The binder covers a strongly basic patch on the kinesin-like protein KIF16B, where an arginine-rich helix lies beside a loop carrying lysines and aromatic side chains. The binder itself is a helical miniprotein of 72 residues. Every structure and outcome here comes from computation, and nothing has been measured.

Target sequence: MPSLALNTEDIEEPVVVVIPSFTLRGYGTDTHHEFEVKIRVLEEETWSVFRRYRRFREMHEHLKKKYPEVAALQFPPKKWFGNRTEKVVKERQNQLQEYVQNVLRVCRKNPDCPLHPNKSKYLSKQTLFEFSLFFKKGVFESSKHGTG

Starting binder: QSLAEIESLNAEQLEDKVDNYGNIIYELVQKYIENKKTGSGSDEELEKIIEEIKENIKILIKYMPQLYIVKQ

This is the structural model for those sequences.
């Protein structure tokens, strides 16, 4: 194969992310949904983190500052009313899954990203955590009555 | 919901309060609409729903200005 074919942007996605479920957390007026974010890097064993909508939005805003191409990605907007309805939560589940898959794909093409093929010979969990702590278990887990 | 308590909250806590009261109001409005549409519920029950909506709006409008302040 010519070397030009090896340099194409057809690099397969070695990080697989799905959002298979969500659950309601908290008490009284302080409740929110958390989405299960299930992750696999290459052939390693999968793990899950549980993240509310705000954590996705914070990751998006942070990554937008680092990687200008992230600004063009569709991100589900903040909704002030009715965001607990099953319809809205299911729409968010799908939209957030697509977003995470897209942001990983787009950022991996940026030479400054830890996930870029030229930055790491072996993509790993640690490489993904360097990209964003959003994916790391134990982060954002501090609450008396639930996760935040 | 004293002013001092509201002013002690950080941006995440304020956003949570606004989200939670917004959803409470939404559910009460849906309850009112459904009862009105189906003819269920007495006039007294419908009036109680309206009063609950009003009370929750009063709380929400205390949090919203503070959220704007801390986010600038």
């Amino acid at each position: 194969m010519p070397s030009l074919a090896l340099n194409t942007e057809d690099i397969e996605e070695p990080v697989v992310v799905v959002i298979p479920s969500f659950t309601l957390r908290g008490y009284g007026t302080d409740t929110h949904h958390e989405f299960e974010v299930k992750i696999r890097v290459l052939e390693e064993e999968t793990w899950s983190v549980f993240r509310r909508y705000r954590r996705f939005r914070e990751m998006h805003e942070h990554l937008k500052k680092k990687y200008p191409e992230v600004a063009a990605l569709q991100f589900p907007p903040k909704k002030w009313f009715g965001n607990r309805t099953e319809k809205v939560v299911k729409e968010r589940q799908n939209q957030l899954q697509e977003y995470v898959q897209n942001v990983l794909r787009v950022c991996r093409k940026n030479p400054d990203c830890p996930l870029h093929p030229n930055k790491s010979k072996y993509l790993s969990k640690q490489t993904l955590f360097e990209f964003s702590l959003f994916f790391k278990k134990g982060v954002f887990e501090s609450s008396k009555h639930g996760t935040g | 919901q004293s002013l001092a308590e509201i002013e002690s909250l950080n941006a995440e806590q304020l956003e949570d309060k606004v989200d939670n009261y917004g959803n409470i109001i939404y559910e009460l409005v849906q309850k009112y609409i459904e009862n009105k549409k189906t003819g269920s519920g007495s006039d007294e029950e419908l009036e109680k729903i309206i009063e609950e909506i009003k009370e929750n709006i009063k709380i929400l409008i205390k949090y919203m200005p503070q959220l704007y302040i801390v986010k600038q």

At the start, the binder's second helix sets Glu12, Glu15, Asp16 and Asp19 against the target's Arg52, Arg54, Arg55, Arg57 and Lys78. Binder Asn20 and Asn23 hydrogen-bond to target loops, while Leu60 and Leu67, on the third helix, rest against target Phe81 and Trp80 respectively. Each round makes two swaps in the best design so far and is compared with it.

Round 1 makes Asp19→Glu/Leu67→Tyr, and the result is predicted to bind better. Glu19 keeps the salt bridge to target Lys78, and its longer side chain also reaches Trp80. Binder Tyr67 lies against that tryptophan, as the leucine did. Fuller cover of the ring may explain the gain, and both swaps are carried forward.

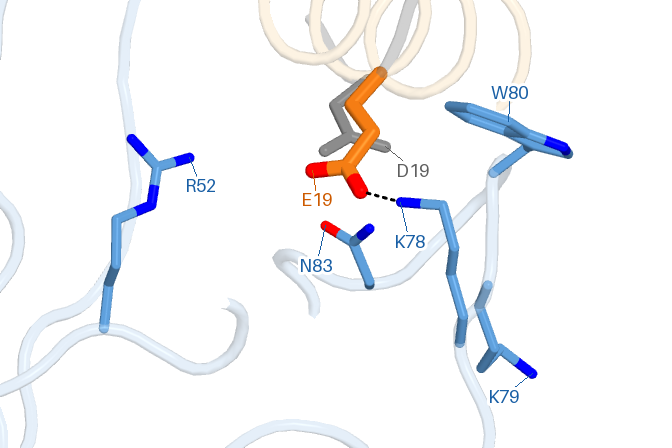
Asp19→Glu, with the old side chain in gray, the new one in orange, and target residues including Lys78 and Trp80 in blue. These views use one predicted model apiece and draw its polar contacts as dashes; only those that persist from model to model count as bonds in the text.

In round 2, Glu15→Asp/Glu19→Trp gives a large predicted loss. The variant cannot be placed reliably, so its contacts are unknown. Both glutamates had paired with target Lys78, and shortening one while replacing the other with a bulky ring plausibly disrupts that pairing.

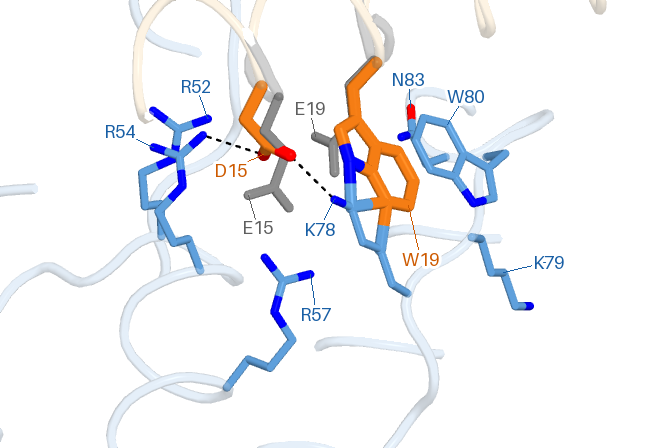
Glu15→Asp/Glu19→Trp near target Arg54, Arg57, Lys78 and Trp80.

Round 3, Glu15→Asp/Asn20→His, scores far below the best design so far. Asp15 still pairs with target Arg54 and Lys78 but seems too short for Arg57 and Trp80. Binder His20 touches target Thr29 without the asparagine's hydrogen bonds, and binder Glu19 loses its salt bridge.

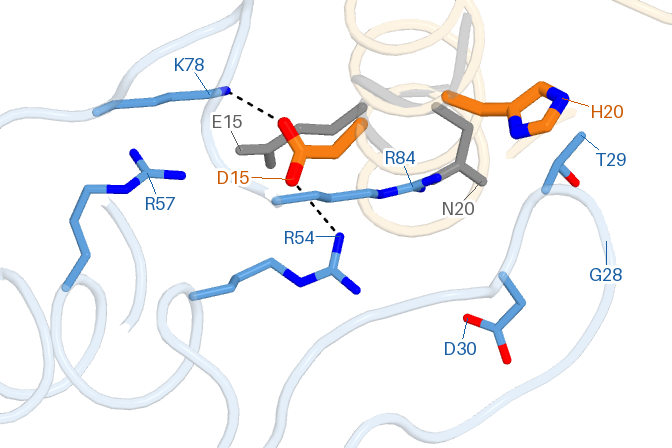
Glu15→Asp/Asn20→His with target Thr29, Asp30, Arg54, Arg57 and Lys78.

With Glu15→Val/Tyr26→Phe, round 4 is predicted to impair binding severely, and no dependable pose emerges. Valine cannot form the glutamate's salt bridges, a likely cost. The hydroxyl removed from Tyr26, which sat against target Phe81, Gly82 and Thr85, could also matter.

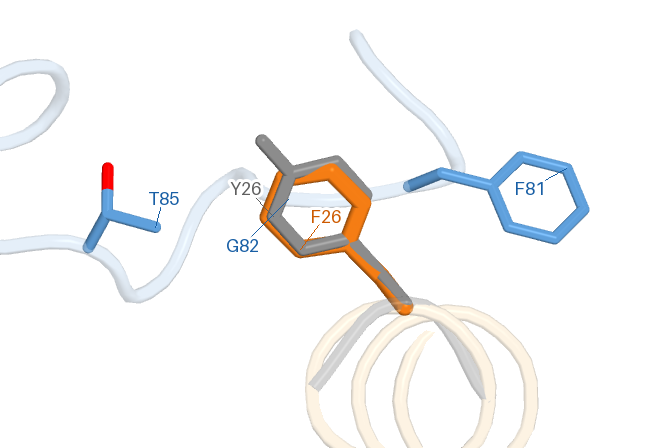
Tyr26→Phe, laid onto the earlier design's pose, beside target Phe81, Gly82 and Thr85.

Round 5 tries Glu12→Asp/Val18→Ala, for a predicted gain. Asp12 keeps the salt bridge to target Arg55 and adds one to Arg54, while the smaller Ala18 still touches target Trp80. The shorter acid may sit better between the arginines, though either swap could be responsible. Both are kept.

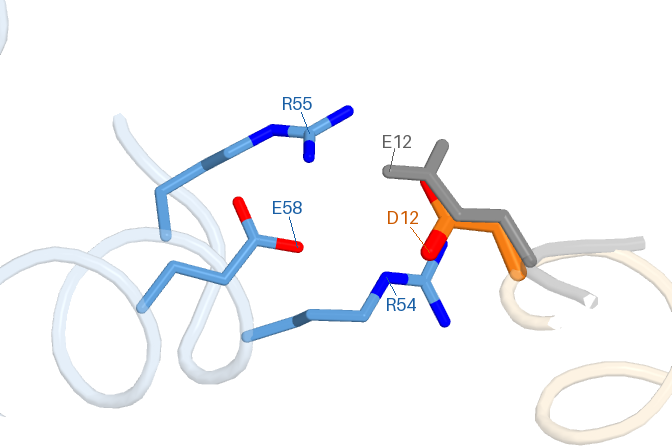
Glu12→Asp beside target Arg54, Arg55 and Glu58.

Asp12→His/Glu19→Arg, in round 6, is far inferior by the score. The pose is too uncertain to read, but charge offers an explanation: two acids facing a basic surface are gone, and an arginine now occupies the position that paired with target Lys78.

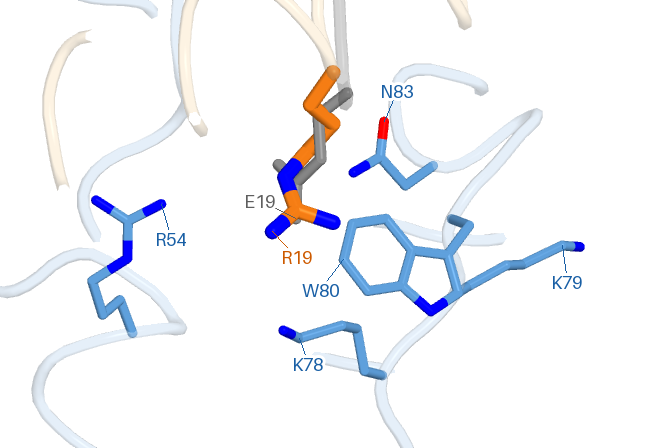
Glu19→Arg with target Arg54, Lys78 and Trp80.

Round 7 introduces Glu19→Asn/Asn20→Phe and is predicted to bind worse. Asn19 stays against target Trp80 but offers Lys78 a hydrogen bond in place of a salt bridge. Binder Phe20 lies on target Gly28 and Thr29, giving up the hydrogen bond to Arg84. The added packing apparently does not repay the weaker polar contacts.

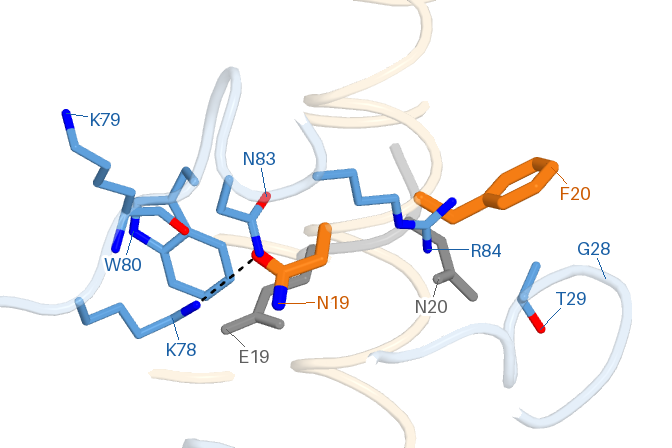
Glu19→Asn/Asn20→Phe among target Gly28, Thr29, Lys78, Trp80 and Arg84.

In round 8, Glu19→Asp/Tyr68→Phe scores below the best design so far. Asp19 retains its links to target Lys78 and Asn83 but no longer reaches Trp80. On the binder's third helix, Phe68 touches that tryptophan without the tyrosine's hydrogen bond. Both swaps may loosen the hold on the same ring.

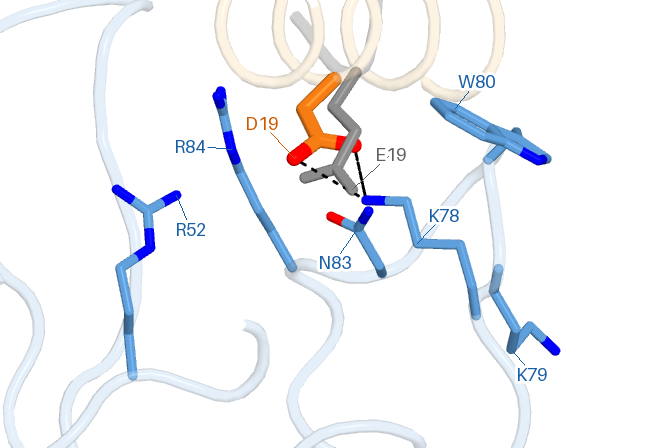
Glu19→Asp near target Lys78, Trp80 and Asn83.

Round 9 pairs Asp16→Asn/Tyr68→Met, and the predicted loss is large. Neutralizing position 16 trades salt bridges with target Arg52 and Arg54 for a hydrogen bond to Arg52. Binder Met68 only grazes target Trp80, so both charge pairing and aromatic packing appear to suffer.

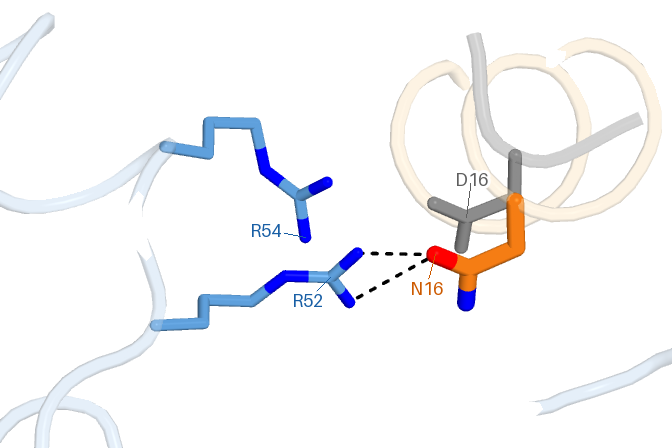
Asp16→Asn facing target Arg52 and Arg54.

The round 10 variant, Ile25→Arg/Tyr68→Gln, is predicted to bind much worse. Position 25 is at the fringe of target Phe81 before and after, whereas Gln68 loses the tyrosine's hold on target Trp80. Binder Leu60 also comes away from Phe81, suggesting a poorer fit to both target aromatics.

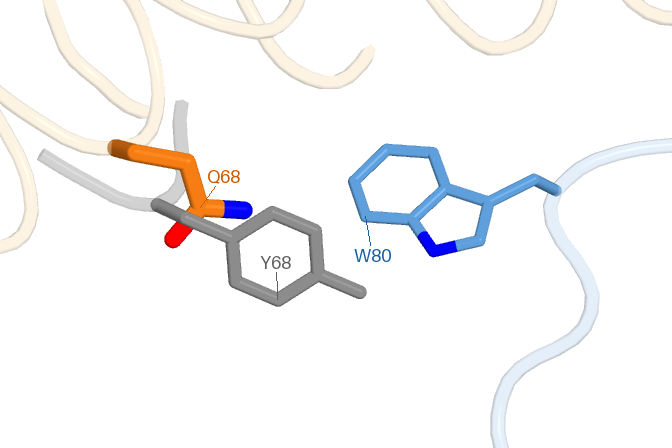
Tyr68→Gln and target Trp80.

Round 11, Glu19→Tyr/Gly22→Asp, proves far inferior by the score and yields no trustworthy pose. Tyrosine cannot keep the salt bridge to target Lys78. Binder Gly22 had only brushed target Trp80 and Phe81, and a charged side chain may sit poorly beside those rings.

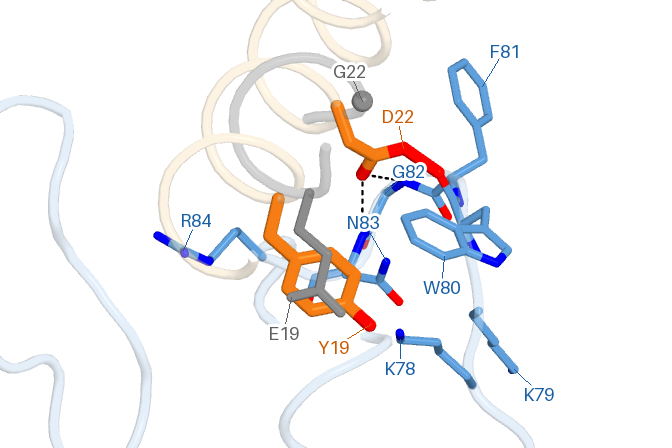
Glu19→Tyr/Gly22→Asp along the target loop from Lys78 to Arg84.

In round 12, Leu60→Ile/Pro65→Lys is predicted to improve binding. Ile60 meets target Phe81 as leucine did, and position 65 has no lasting target contact either way, so these contacts do not explain the gain. Removing a proline may steady the third helix. Elsewhere, binder Asn23 gains contacts with target Gly82 and Arg84, while binder Tyr68 loses its hydrogen bond. Both swaps are carried forward.

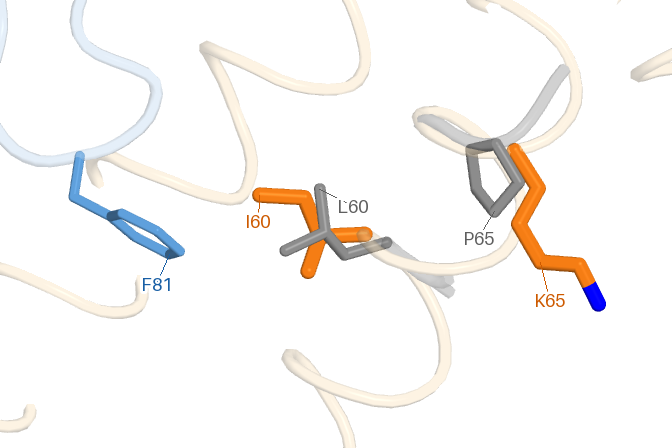
Leu60→Ile/Pro65→Lys with target Phe81.

Round 13 makes Asp12→Glu/Glu19→Ile, a predicted loss. Glu12 stays against target Arg54, but the salt bridges to Arg54 and Arg55 disappear. Binder Ile19 covers target Trp80 without bonding to Lys78 or Asn83. Packing alone seems a poor substitute for these polar links.

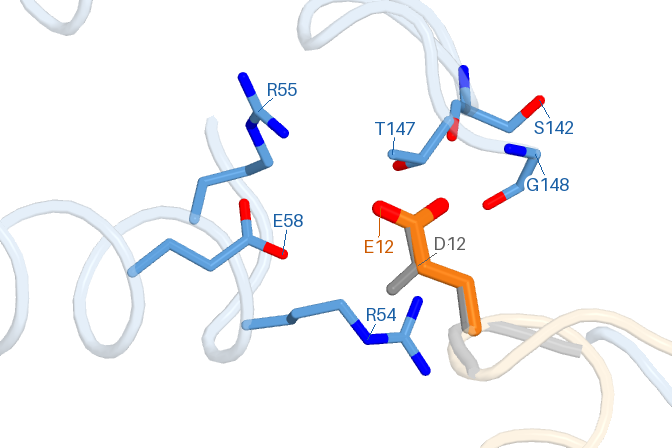
Asp12→Glu near target Arg54, Arg55 and Glu58.

Glu15→Leu/Gly22→Asp, in round 14, scores far below the best design so far. Leu15 still touches target Trp80 but forfeits the salt bridges to Arg54, Arg57 and Lys78. Binder Asp22 gains a hydrogen bond to the backbone of target Phe81, yet its neighbor Asn23 loses its bonds to that loop's backbone. Either loss could outweigh the addition.

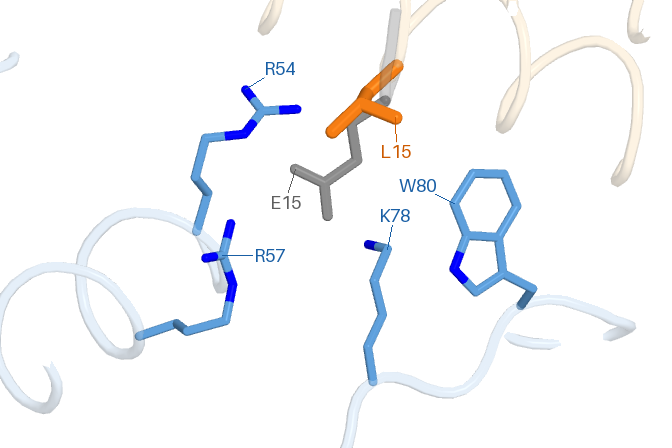
Glu15→Leu among target Arg54, Arg57, Lys78 and Trp80.

Round 15 tests Glu15→Gln/Glu19→Tyr, which is predicted to impair binding greatly. Gln15 hydrogen-bonds to target Arg54, and Tyr19 lies across target Lys78, Trp80 and Asn83, but neither forms a salt bridge. Since glutamine nearly matches glutamate in shape, the result suggests that filling this space is not enough without the charge.

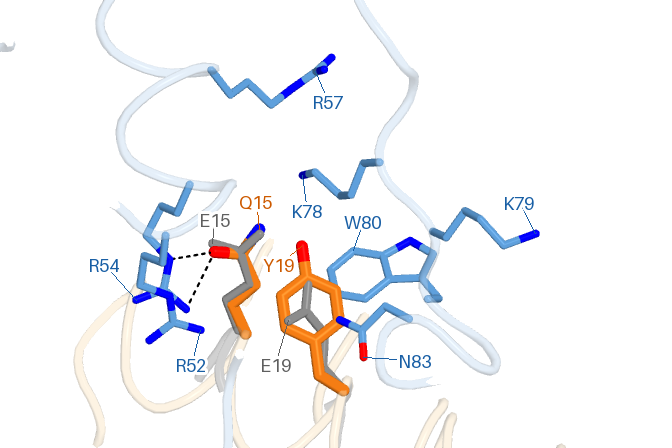
Glu15→Gln/Glu19→Tyr with target Arg54, Lys78, Trp80 and Asn83.

In round 16, Ala18→Gln/Glu19→Asp brings a large predicted loss. Asp19 pairs with target Arg54 as well as Lys78, but binder positions 15, 18 and 19 all lose close contact with target Trp80. An extra salt bridge seemingly cannot make up for uncovering the ring.

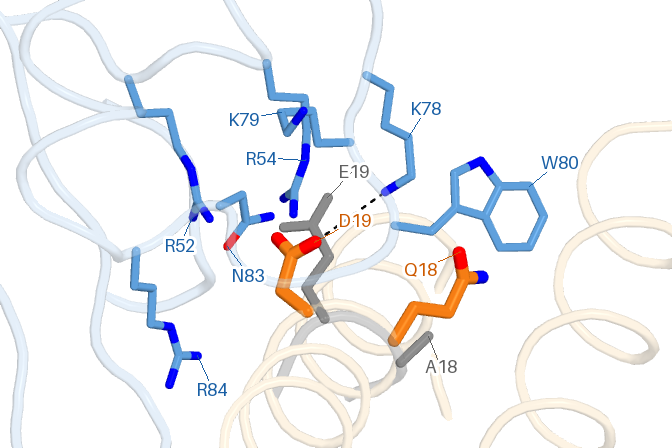
Ala18→Gln/Glu19→Asp beside target Arg54, Lys78 and Trp80.

Round 17, Glu15→Asp/Met64→Gln, is predicted to bind far worse. Asp15 hydrogen-bonds to target Trp80 but again misses Arg57, and binder Glu19 loses its contacts with target Lys78 and Trp80. Binder Gln64 touches the tryptophan as methionine did. The echo of round 3 suggests that a short acid at 15 also unsettles position 19.

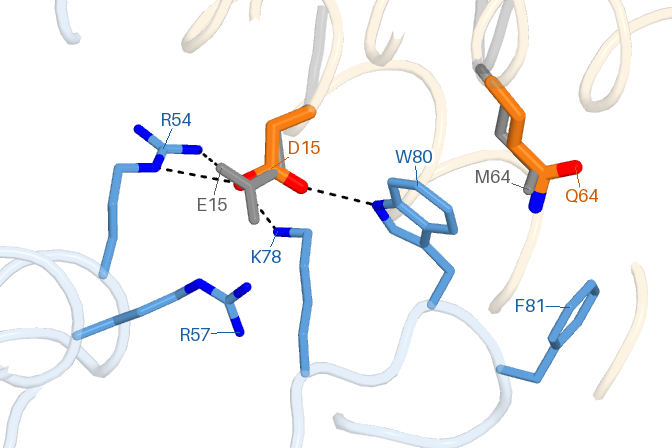
Glu15→Asp/Met64→Gln with target Arg54, Arg57, Lys78 and Trp80.

With Glu15→Tyr/Asn23→Trp, round 18 is far inferior by the score. No reliable pose is available. Probable causes are the missing charge at 15 and a large ring where the asparagine had bonded closely to target Asn83 and Arg84.

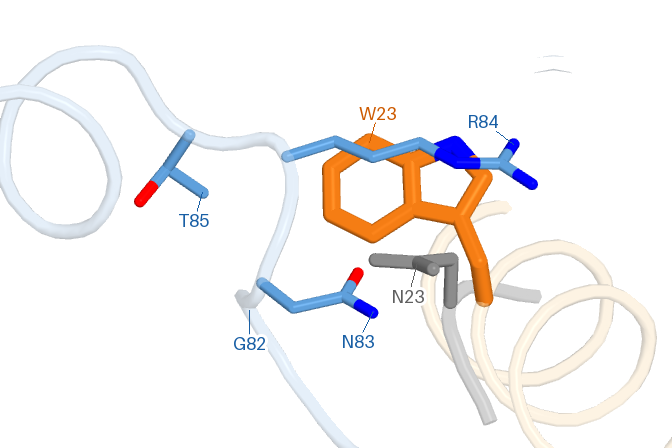
Asn23→Trp by target Gly82, Asn83, Arg84 and Thr85.

Round 19 makes Glu19→Asp/Asn23→Ser and scores far below the best design so far. Asp19 keeps only its salt bridge to target Lys78. Binder Ser23 touches target Arg84 but makes none of the asparagine's hydrogen bonds. Both side chains appear too short to engage the loop fully.

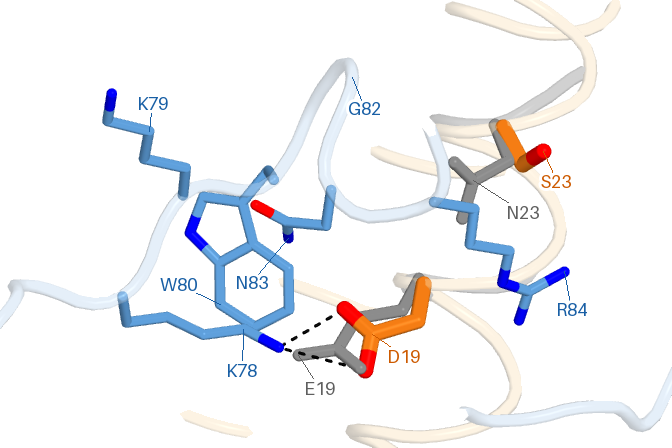
Glu19→Asp/Asn23→Ser near target Lys78, Trp80, Asn83 and Arg84.

The best design overall comes from round 12 and carries Glu12→Asp/Val18→Ala/Asp19→Glu/Leu60→Ile/Pro65→Lys/Leu67→Tyr. It is predicted to bind far better than the start, and its interface is modelled with confidence.

Final binder: QSLAEIESLNADQLEDKAENYGNIIYELVQKYIENKKTGSGSDEELEKIIEEIKENIKIIIKYMKQYYIVKQ

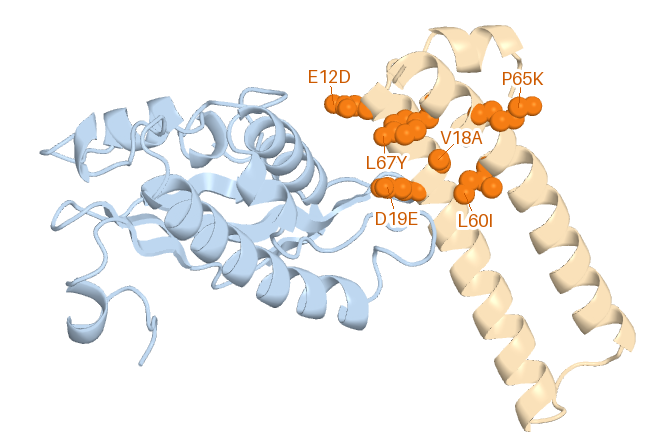
The final complex, with the target in pale blue, the binder in pale orange, and side chains that differ from the start as orange spheres.

Because swaps always come in pairs, the preference at any one position is an inference. The predictions favor a row of acids on the binder's second helix, each of suitable length. Asp12 pairs with target Arg54 and Arg55, and Asp16 with target Arg52 and Arg54. Binder Glu15 spans target Arg54, Arg57 and Lys78, while Glu19 reaches both Lys78 and Trp80 of the target. Every variant that replaces either glutamate is predicted to bind worse, even with aspartate.

They also favor nonpolar and aromatic cover for the target's rings: binder Ala18, Met64, Tyr67 and Tyr68 around Trp80, and binder Ile25 and Ile60 against Phe81. Asparagines at binder positions 20 and 23 supply hydrogen bonds to the target loops, including their backbone. The changes to avoid, by these predictions, are neutralizing or reversing the acids, shortening 15 or 19, putting bulky rings at 15, 19, 20 or 23, adding an acid at 22, and giving up the tyrosine at 68.